The target is a lipid/polyisoprenoid-binding YceI-like domain-containing protein from Sphingobacterium. Its site spans largely hydrophobic strand residues, helical surfaces and several loops.

Target sequence: MKTLFITCLALCVSHITLAQEAVNFKLNPEIGKLLRFNMFMKTDIDGPKSVIMDMNMKMEMLPAKKENENFTIENIIKTIKADINAEMMTVSYNSEEESTDETTKMIGEQLSRIINKKISSIVSEKGKTIDVNLPTSFVAQGFDASSFSKMSPTFPDNEVTPGESWESITEVNENPLFSTIEMTSTFLEENDEGYVIDIQGKMLHSSGEEIGTMKGSYTLDKQTHFTVASAIKTTIEVQGSTIISDVEMTVD

The binder is a nanobody, numbered sequentially along its chain, and starts as: DVQLVESGGGLVQPGGSLRLSCAASGRTDYAYAMGWFRQAPGKEREFIGAINLKSGITYYALSEKGRFTISRDNSKNTLYLQMNSLRPEDTAVYYCAAGLGPIVPLEDAFDYWGQGTLVTVSS

Predicted complex (target, then binder):
């Protein structure tokens, strides 16, 4: 009698806890509030020759203004640590230290050109990148508009509950390998750290050929819906070579 | 697969100019960058510079002091190296290269290579 009653009560409680609140995702940063964050990037190129590149960047982000439901977001790279491991060569660059060898000086000169340079983006309240003013030095180092559109997920116009998904398309104009990212985003859960969004995507060449995949997650601040942490892996396969990129972002 | 063929090498006097060409064929629409290297007799292959194939933005080796210019035909299948104020120490085999990843000024970052074209700078 007592054991049967306890079992029935436990089942009722578990059914009650399945309901979760709907969220209308909209970016709502405090204008003028500087944010500091760290970005870790690892690129592994496994082709005829193998190259591994690690970059650690300390960055600042400023929501500079809001106009007509659009935000101007300013980003500045403050420091760079870069490690390049190739078959016959290892390079370690640190923007806060003097370089001692010729190859590190050469790489450091190129990378120093993106330090303290302002990147200005226009982003909708739904996280869609409308425009990026990307300095020439950034494109030269392999950055493109998608590098900054990946800092936030794109949000749907409707409310969503955990378990719901939506689709988005991003066009990439400065990358030679892929021109389009088709994304599926899923609201996974609300936890103590924030709202968790899962992403899975396809990376398309301009011919329409799928050449890669993207997968990862965002953790969003519950008040601003700004990204407080993200981890995204891309895998591109081209002409028998594999390029794997892991990008992690965390707010200080 | 990308196939690269250099041309335009030859004998030139000190102070002269020369333009090298690199004809690219095959799956060039999957390459990230193209660039130029050179190898003087008895020396290692040296990076000169590269171009991003989508944006057209060029990079040059830190040692490069503006005598060499990389450009691309808008038809997108030919890379050029314009060399000015040539010196005897510029005598080398010049190589065109293409890579699948972001530009790094290292030989190991480039996957496809031409056969090379000889440039001789001599009186």
């Amino acid at each position: 009698m007592k054991t049967l009653f306890i079992t029935c009560l436990a089942l009722c409680v578990s059914h009650i806890t399945l309901a979760q609140e709907a969220v209308n995702f909209k970016l709502n940063p405090e204008i003028g509030k500087l944010l500091r964050f760290n970005m870790f990037m690892k690129t592994d190129i496994d082709g005829p020759k193998s190259v591994i590149m690690d970059m650690n960047m300390k960055m600042e982000m400023l929501p500079a203004k809001k106009e007509n439901e659009n935000f101007t977001i300013e980003n500045i790279i403050k420091t760079i640590k870069a490690d390049i491991n190739a078959e016959m060569m290892t390079v370690s660059y640190n923007s806060e230290e003097e370089s001692t060898d010729e190859t590190t000086k050469m790489i450091g000169e190129q990378l120093s050109r993106i330090i303290n340079k302002k990147i200005s983006s226009i982003v909708s309240e739904k996280g869609k990148t409308i425009d990026v003013n990307l300095p020439t030095s950034f494109v030269a180092q392999g950055f493109d508009a998608s590098s900054f559109s990946k800092m936030s997920p794109t949000f749907p116009d409707n409310e969503v509950t955990p378990g719901e998904s939506w689709e988005s398309i991003t066009e990439v104009n400065e990358n030679p390998l892929f021109s389009t990212i088709e994304m599926t985003s899923t609201f996974l859960e609300e936890n103590d750290e924030g709202y968790v969004i899962d992403i899975q995507g396809k990376m398309l060449h301009s011919s329409g050929e799928e050449i890669g995949t993207m997968k990862g997650s965002y953790t969003l601040d519950k008040q601003t819906h700004f990204t407080v942490a993200s981890a995204i892996k891309t895998t591109i396969e081209v002409q028998g070579s594999t390029i794997i990129s892991d990008v992690e972002m965390t707010v200080d | 697969d990308v196939q690269l063929v250099e041309s335009g090498g030859g004998l030139v006097q000190p102070g002269g100019s020369l333009r090298l060409s690199c004809a690219a064929s095959g799956r060039t629409d999957y390459a990230y960058a193209m660039g130029w290297f050179r190898q003087a007799p008895g020396k290692e292959r040296e990076f000169i510079g590269a171009i991003n194939l989508k944006s057209g933005i060029t990079y040059y080796a830190l040692s490069e002091k503006g005598r060499f210019t990389i450009s691309r035909d808008n038809s997108k299948n030919t890379l050029y190296l314009q060399m000015n104020s040539l010196r005897p120490e510029d005598t080398a085999v010049y190589y065109c290269a293409a890579g699948l990843g972001p530009i790094v000024p290292l030989e190991d970052a480039f996957d496809y290579w031409g056969q090379g074209t000889l440039v001789t700078v001599s009186s």

All structures and binding effects here are computed, not measured.

## Round 1

Q: Say we engineer K54→V into the binder. Gain, loss, or no real change in binding?

A: A predicted loss. This CDR2 lysine hydrogen-bonds to the backbone of target N173 and N175. Valine's side chain cannot, but the variant has no reliable modelled placement, so the cause is uncertain.

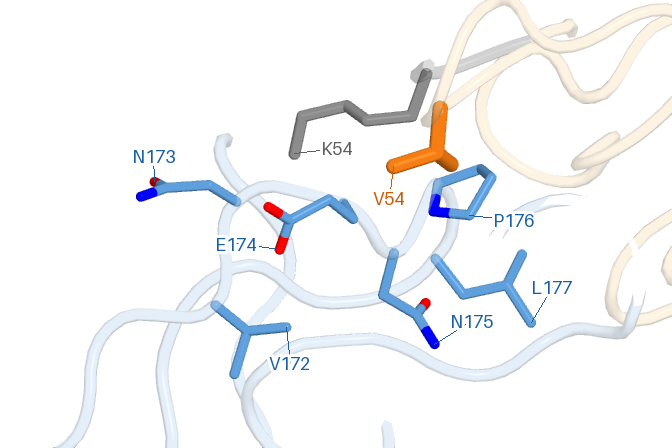
K54→V overlaid on the earlier pose near target N173 to P176, with the old side chain gray, the new orange and target residues blue. Dashes in these pictures mark polar contacts in a single prediction; the text follows the consensus of the predictions, so the two can differ.

## Round 2

Q: How does F110→Y + D111→Q fare against the working design?

A: It is predicted to fare better, and both replacements stay. In CDR3, residue 111 trades contact with target P48 for I45 and a hydrogen bond to the K49 backbone. Residue 110 only grazes target K49 either way. Glutamine seems the likelier contributor, though neither is tested alone.

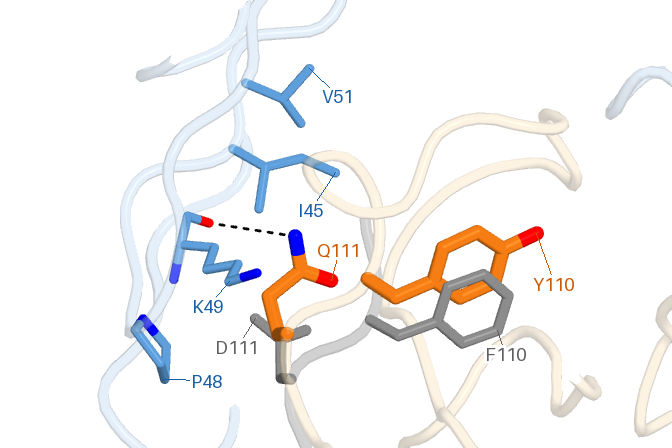
F110→Y + D111→Q near target I45, P48 and K49.

## Round 3

Q: What does Y30→F do to complex formation?

A: Formation is predicted to be favoured, and F30 stays. The CDR1 tyrosine touches target H205, V238 and Q239, while phenylalanine retains only Q239. Dropping the hydroxyl may make the ring easier to bury, but the contacts do not explain the gain.

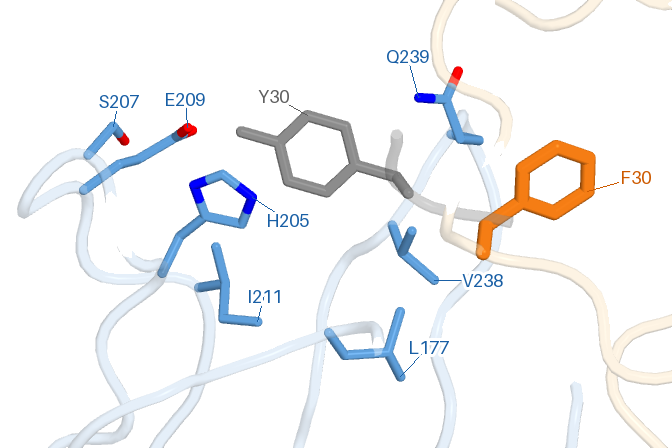
Y30→F near target H205, V238 and Q239.

## Round 4

Q: Say we introduce G101→S + I103→L. Gain, loss, or no real change?

A: A predicted loss. In CDR3, serine skims target I45 as glycine does. Residue 103 gains target M53 and I84 but loses its backbone hydrogen bond to Q110, which binder P102 now makes. Neither replacement can be blamed separately.

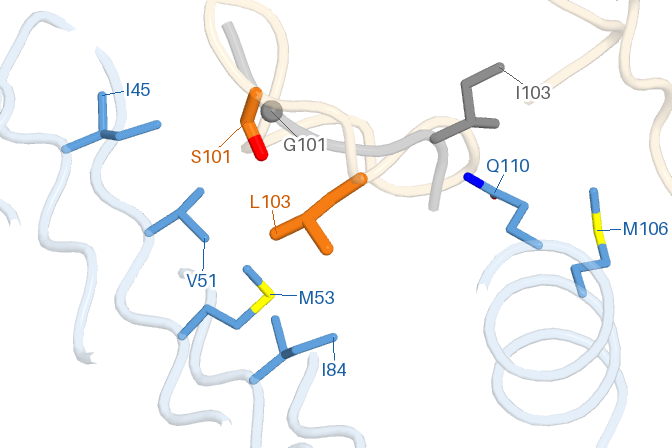
G101→S + I103→L near target I45, M53, I84 and Q110.

## Round 5

Q: How does K54→S compare with the working design?

A: It is predicted to fare about equally, so K54 remains. By now the lysine rests against target V139 and P176, without its earlier hydrogen bonds. Serine hardly reaches target V139 and A140, suggesting that a long, charged side chain is dispensable in this setting.

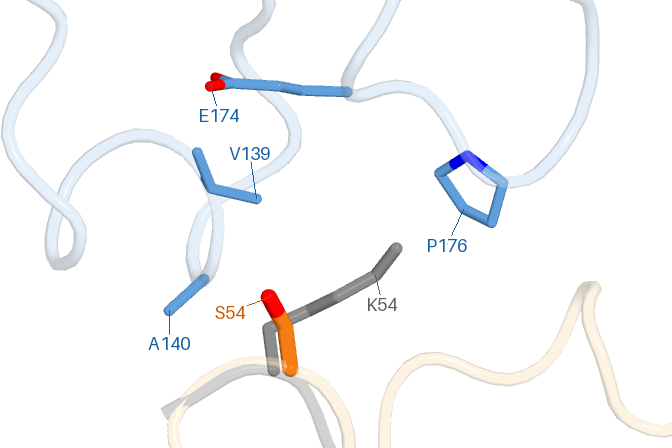
K54→S near target V139, A140 and P176.

## Round 6

Q: What do you predict for complex formation with N52→L?

A: It is predicted to be disfavoured. The CDR2 asparagine touches target A140 and hydrogen-bonds to its backbone, whereas leucine only brushes A140 and Q141. CDR3 also loses contacts with target I45, M89 and Q110, so the cost may extend beyond the local fit.

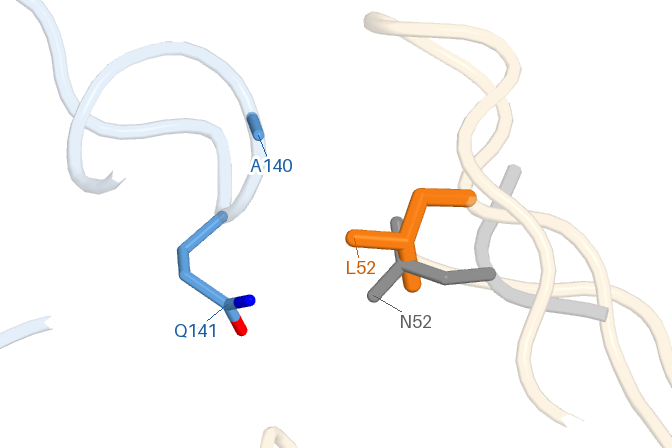
N52→L near target A140 and Q141.

## Round 7

Q: Suppose we make N52→D. Gain, loss, or no real change?

A: No real change is predicted, and N52 remains. Aspartate, similar in shape, still touches target A140 but loses the hydrogen bond. New contacts from binder S55, I57 and Y59 to target V139, A140 and Q141 may compensate.

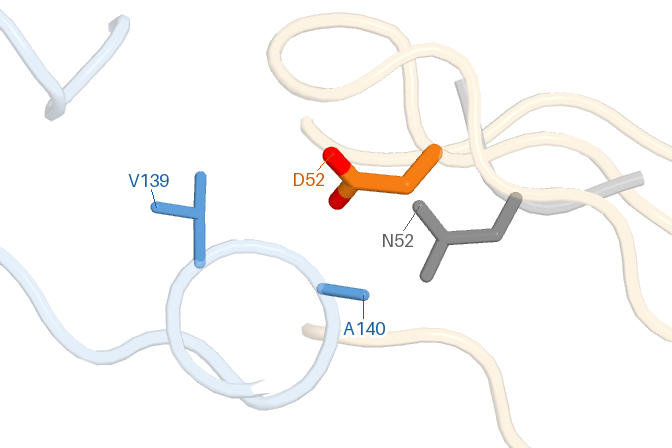
N52→D near target V139 and A140.

## Round 8

Q: How does N52→W + G101→L fare against the working design?

A: Better, by prediction, and both carry forward. Tryptophan spreads across target A140, Q141 and G142, hydrogen-bonding to the Q141 backbone. Leucine reaches target T43, I45, V51 and M53, a mostly nonpolar strand surface that glycine scarcely meets. Both plausibly fill unused space, but their contributions cannot be separated.

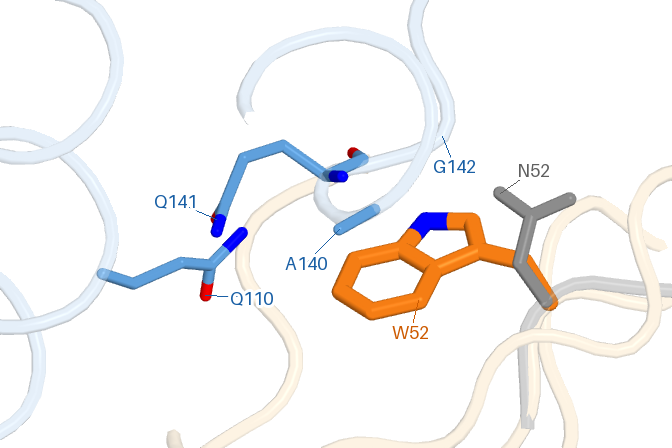
N52→W near target Q110, A140, Q141 and G142, with the old binder overlaid on the new pose.

## Round 9

Q: How does L100→V + E107→F affect complex formation?

A: It is predicted to be strongly disfavoured. In CDR3, L100 nestles against target I45, L177 and I243, while E107 has only marginal contact with target K49. Valine may fall short of that hydrophobic patch, and phenylalanine removes a charge complementary to the lysine. With no dependable model of this complex, both explanations are tentative.

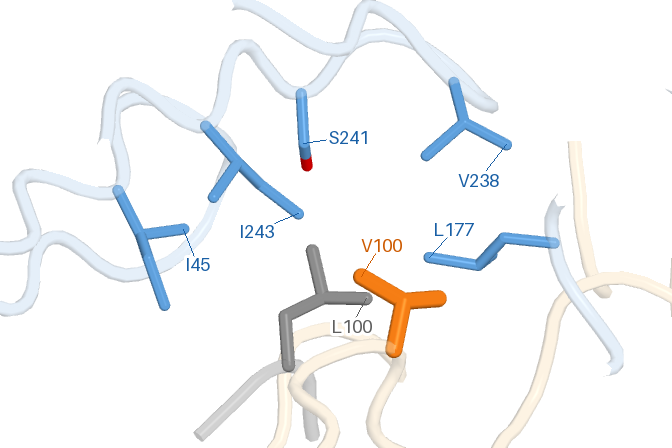
L100→V near target I45, L177 and I243.

## Round 10

Q: Say we engineer W52→L + I57→Y. Gain, loss, or no real change?

A: No real change is predicted, so neither is kept. Leucine retains contact with target Q141 but gives up A140, G142 and the hydrogen bond. Nearby in CDR2, tyrosine keeps target A140, loses V139 and hydrogen-bonds to R113, possibly offsetting the missing tryptophan.

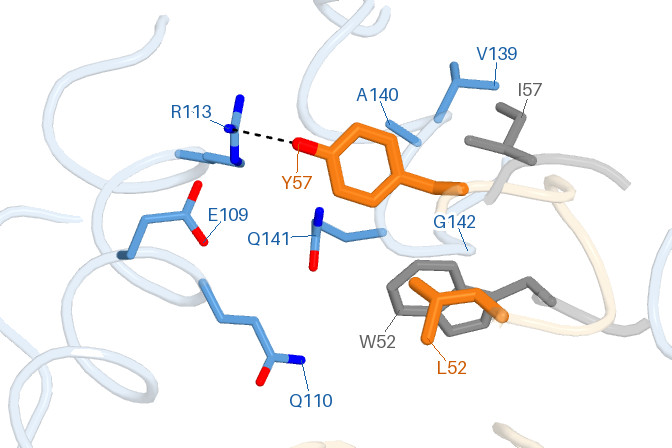
W52→L + I57→Y near target R113, A140 and Q141.

## Round 11

Q: How does V104→T compare with the working design?

A: It is predicted to fare worse. The backbone of this CDR3 valine hydrogen-bonds to target Q110, while threonine only grazes I107 and Q110. Binder P102 also loses its bond to target Q110, and binder I103 loses target M53 and I84. Exchanging a methyl for a hydroxyl may unsettle this whole stretch.

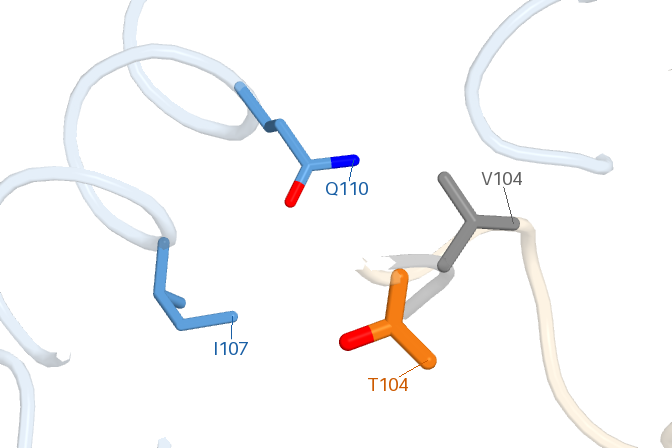
V104→T near target I107 and Q110.

## Round 12

Q: What does P102→Q do to complex formation?

A: It is predicted to leave it unaffected, and P102 remains. Glutamine exchanges contact with target M53 for a hydrogen bond to the G142 backbone, perhaps an even trade. The CDR3 backbone still bonds to target Q110 here.

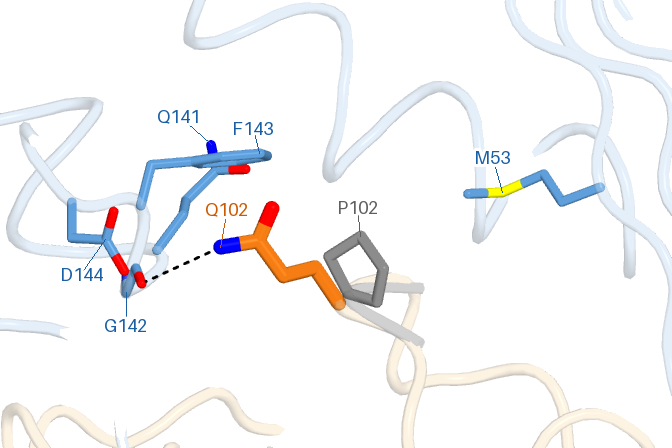
P102→Q near target M53 and G142.

## Round 13

Q: Suppose we introduce I57→S. Gain, loss, or no real change?

A: A predicted gain, and S57 stays. Serine keeps target A140 but lets go of V139. Binder S55 and Y59 gain hydrogen bonds to the backbones of target A140 and M106, respectively, although binder W52 and I103 shed some contacts. The smaller side chain may let CDR2 settle more comfortably.

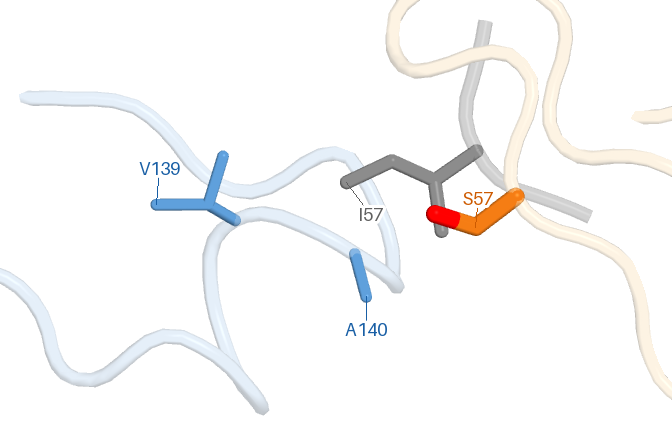
I57→S near target V139 and A140.

## Round 14

Q: How does I103→F fare against the working design?

A: It is expected to fare worse. Isoleucine lies against target M53 and I107, whereas phenylalanine meets L111 and F143. Binder S55 also loses its hydrogen bond to target A140. The ring suits nonpolar surroundings, but its bulk may shift the neighbouring loop.

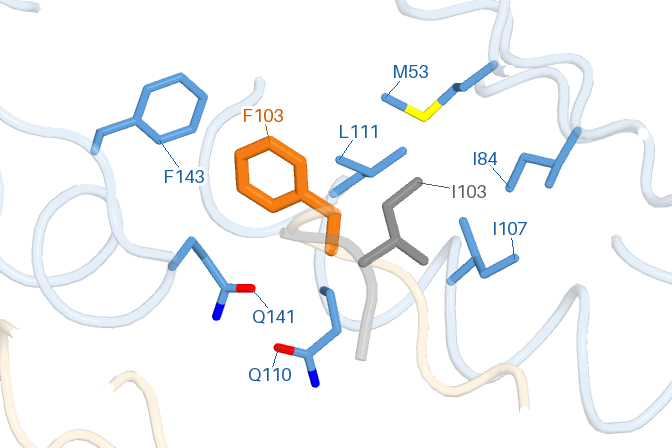
I103→F near target M53, I107, L111 and F143.

## Round 15

Q: What do you predict for complex formation with P105→G?

A: It is predicted to be about unchanged, so P105 remains. This CDR3 proline leans on target M106 and I107, while glycine scarcely reaches M106. Binder Y59 and L106 pick up contacts with those same helix residues, which may make up the difference.

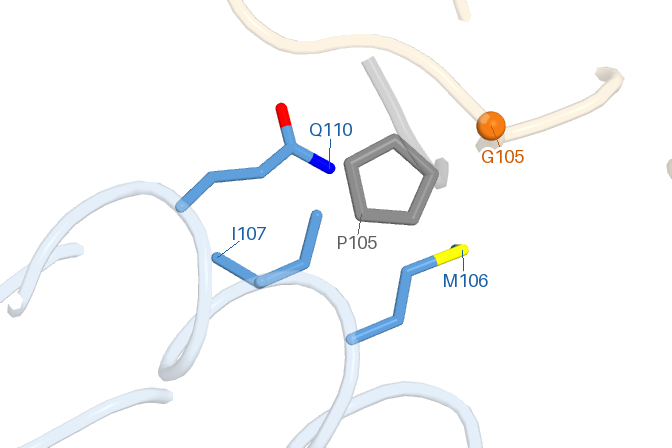
P105→G near target M106, I107 and Q110.

## What the target wants

The best design carries Y30→F + N52→W + I57→S + G101→L + F110→Y + D111→Q. It is predicted to bind far better than the start, with a confidently modelled interface.

Final sequence: DVQLVESGGGLVQPGGSLRLSCAASGRTDFAYAMGWFRQAPGKEREFIGAIWLKSGSTYYALSEKGRFTISRDNSKNTLYLQMNSLRPEDTAVYYCAAGLLPIVPLEDAYQYWGQGTLVTVSS

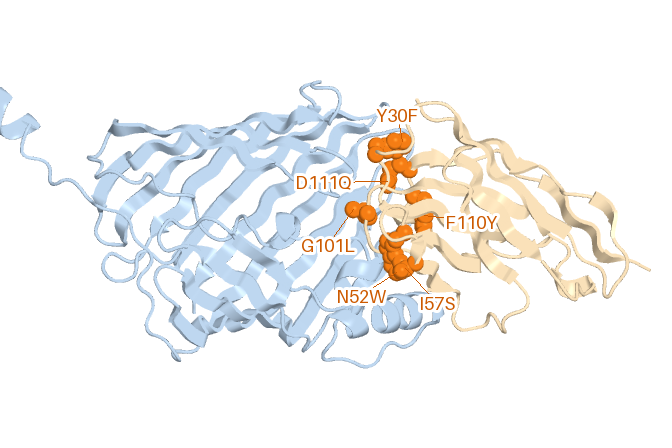
The final complex, with the target pale blue, the binder pale orange and side chains that differ from the start as orange spheres.

The predictions favour aliphatic CDR3 side chains against the target's strands. Binder L100 and L101 cover the patch around target I45, binder I103 bridges target M53 and I107, and binder L106 meets target I84 and V91. Polar contacts accompany them: the backbones of binder 102 and 104 hydrogen-bond to target Q110, and binder D108 forms a salt bridge with target K49.

Around target A140 and Q141, the favoured binder combines a broad tryptophan at 52 with a small serine at 57. Phenylalanine is preferred to tyrosine at binder 30. Binder W52 with L101, and Y110 with Q111, are supported only as pairs, while positions 102 and 105 tolerate glutamine and glycine, respectively.

In the binder, the predictions argue against valine at 54, leucine alone in place of N52, phenylalanine at 103, threonine at 104, G101→S + I103→L and, most strongly, L100→V + E107→F.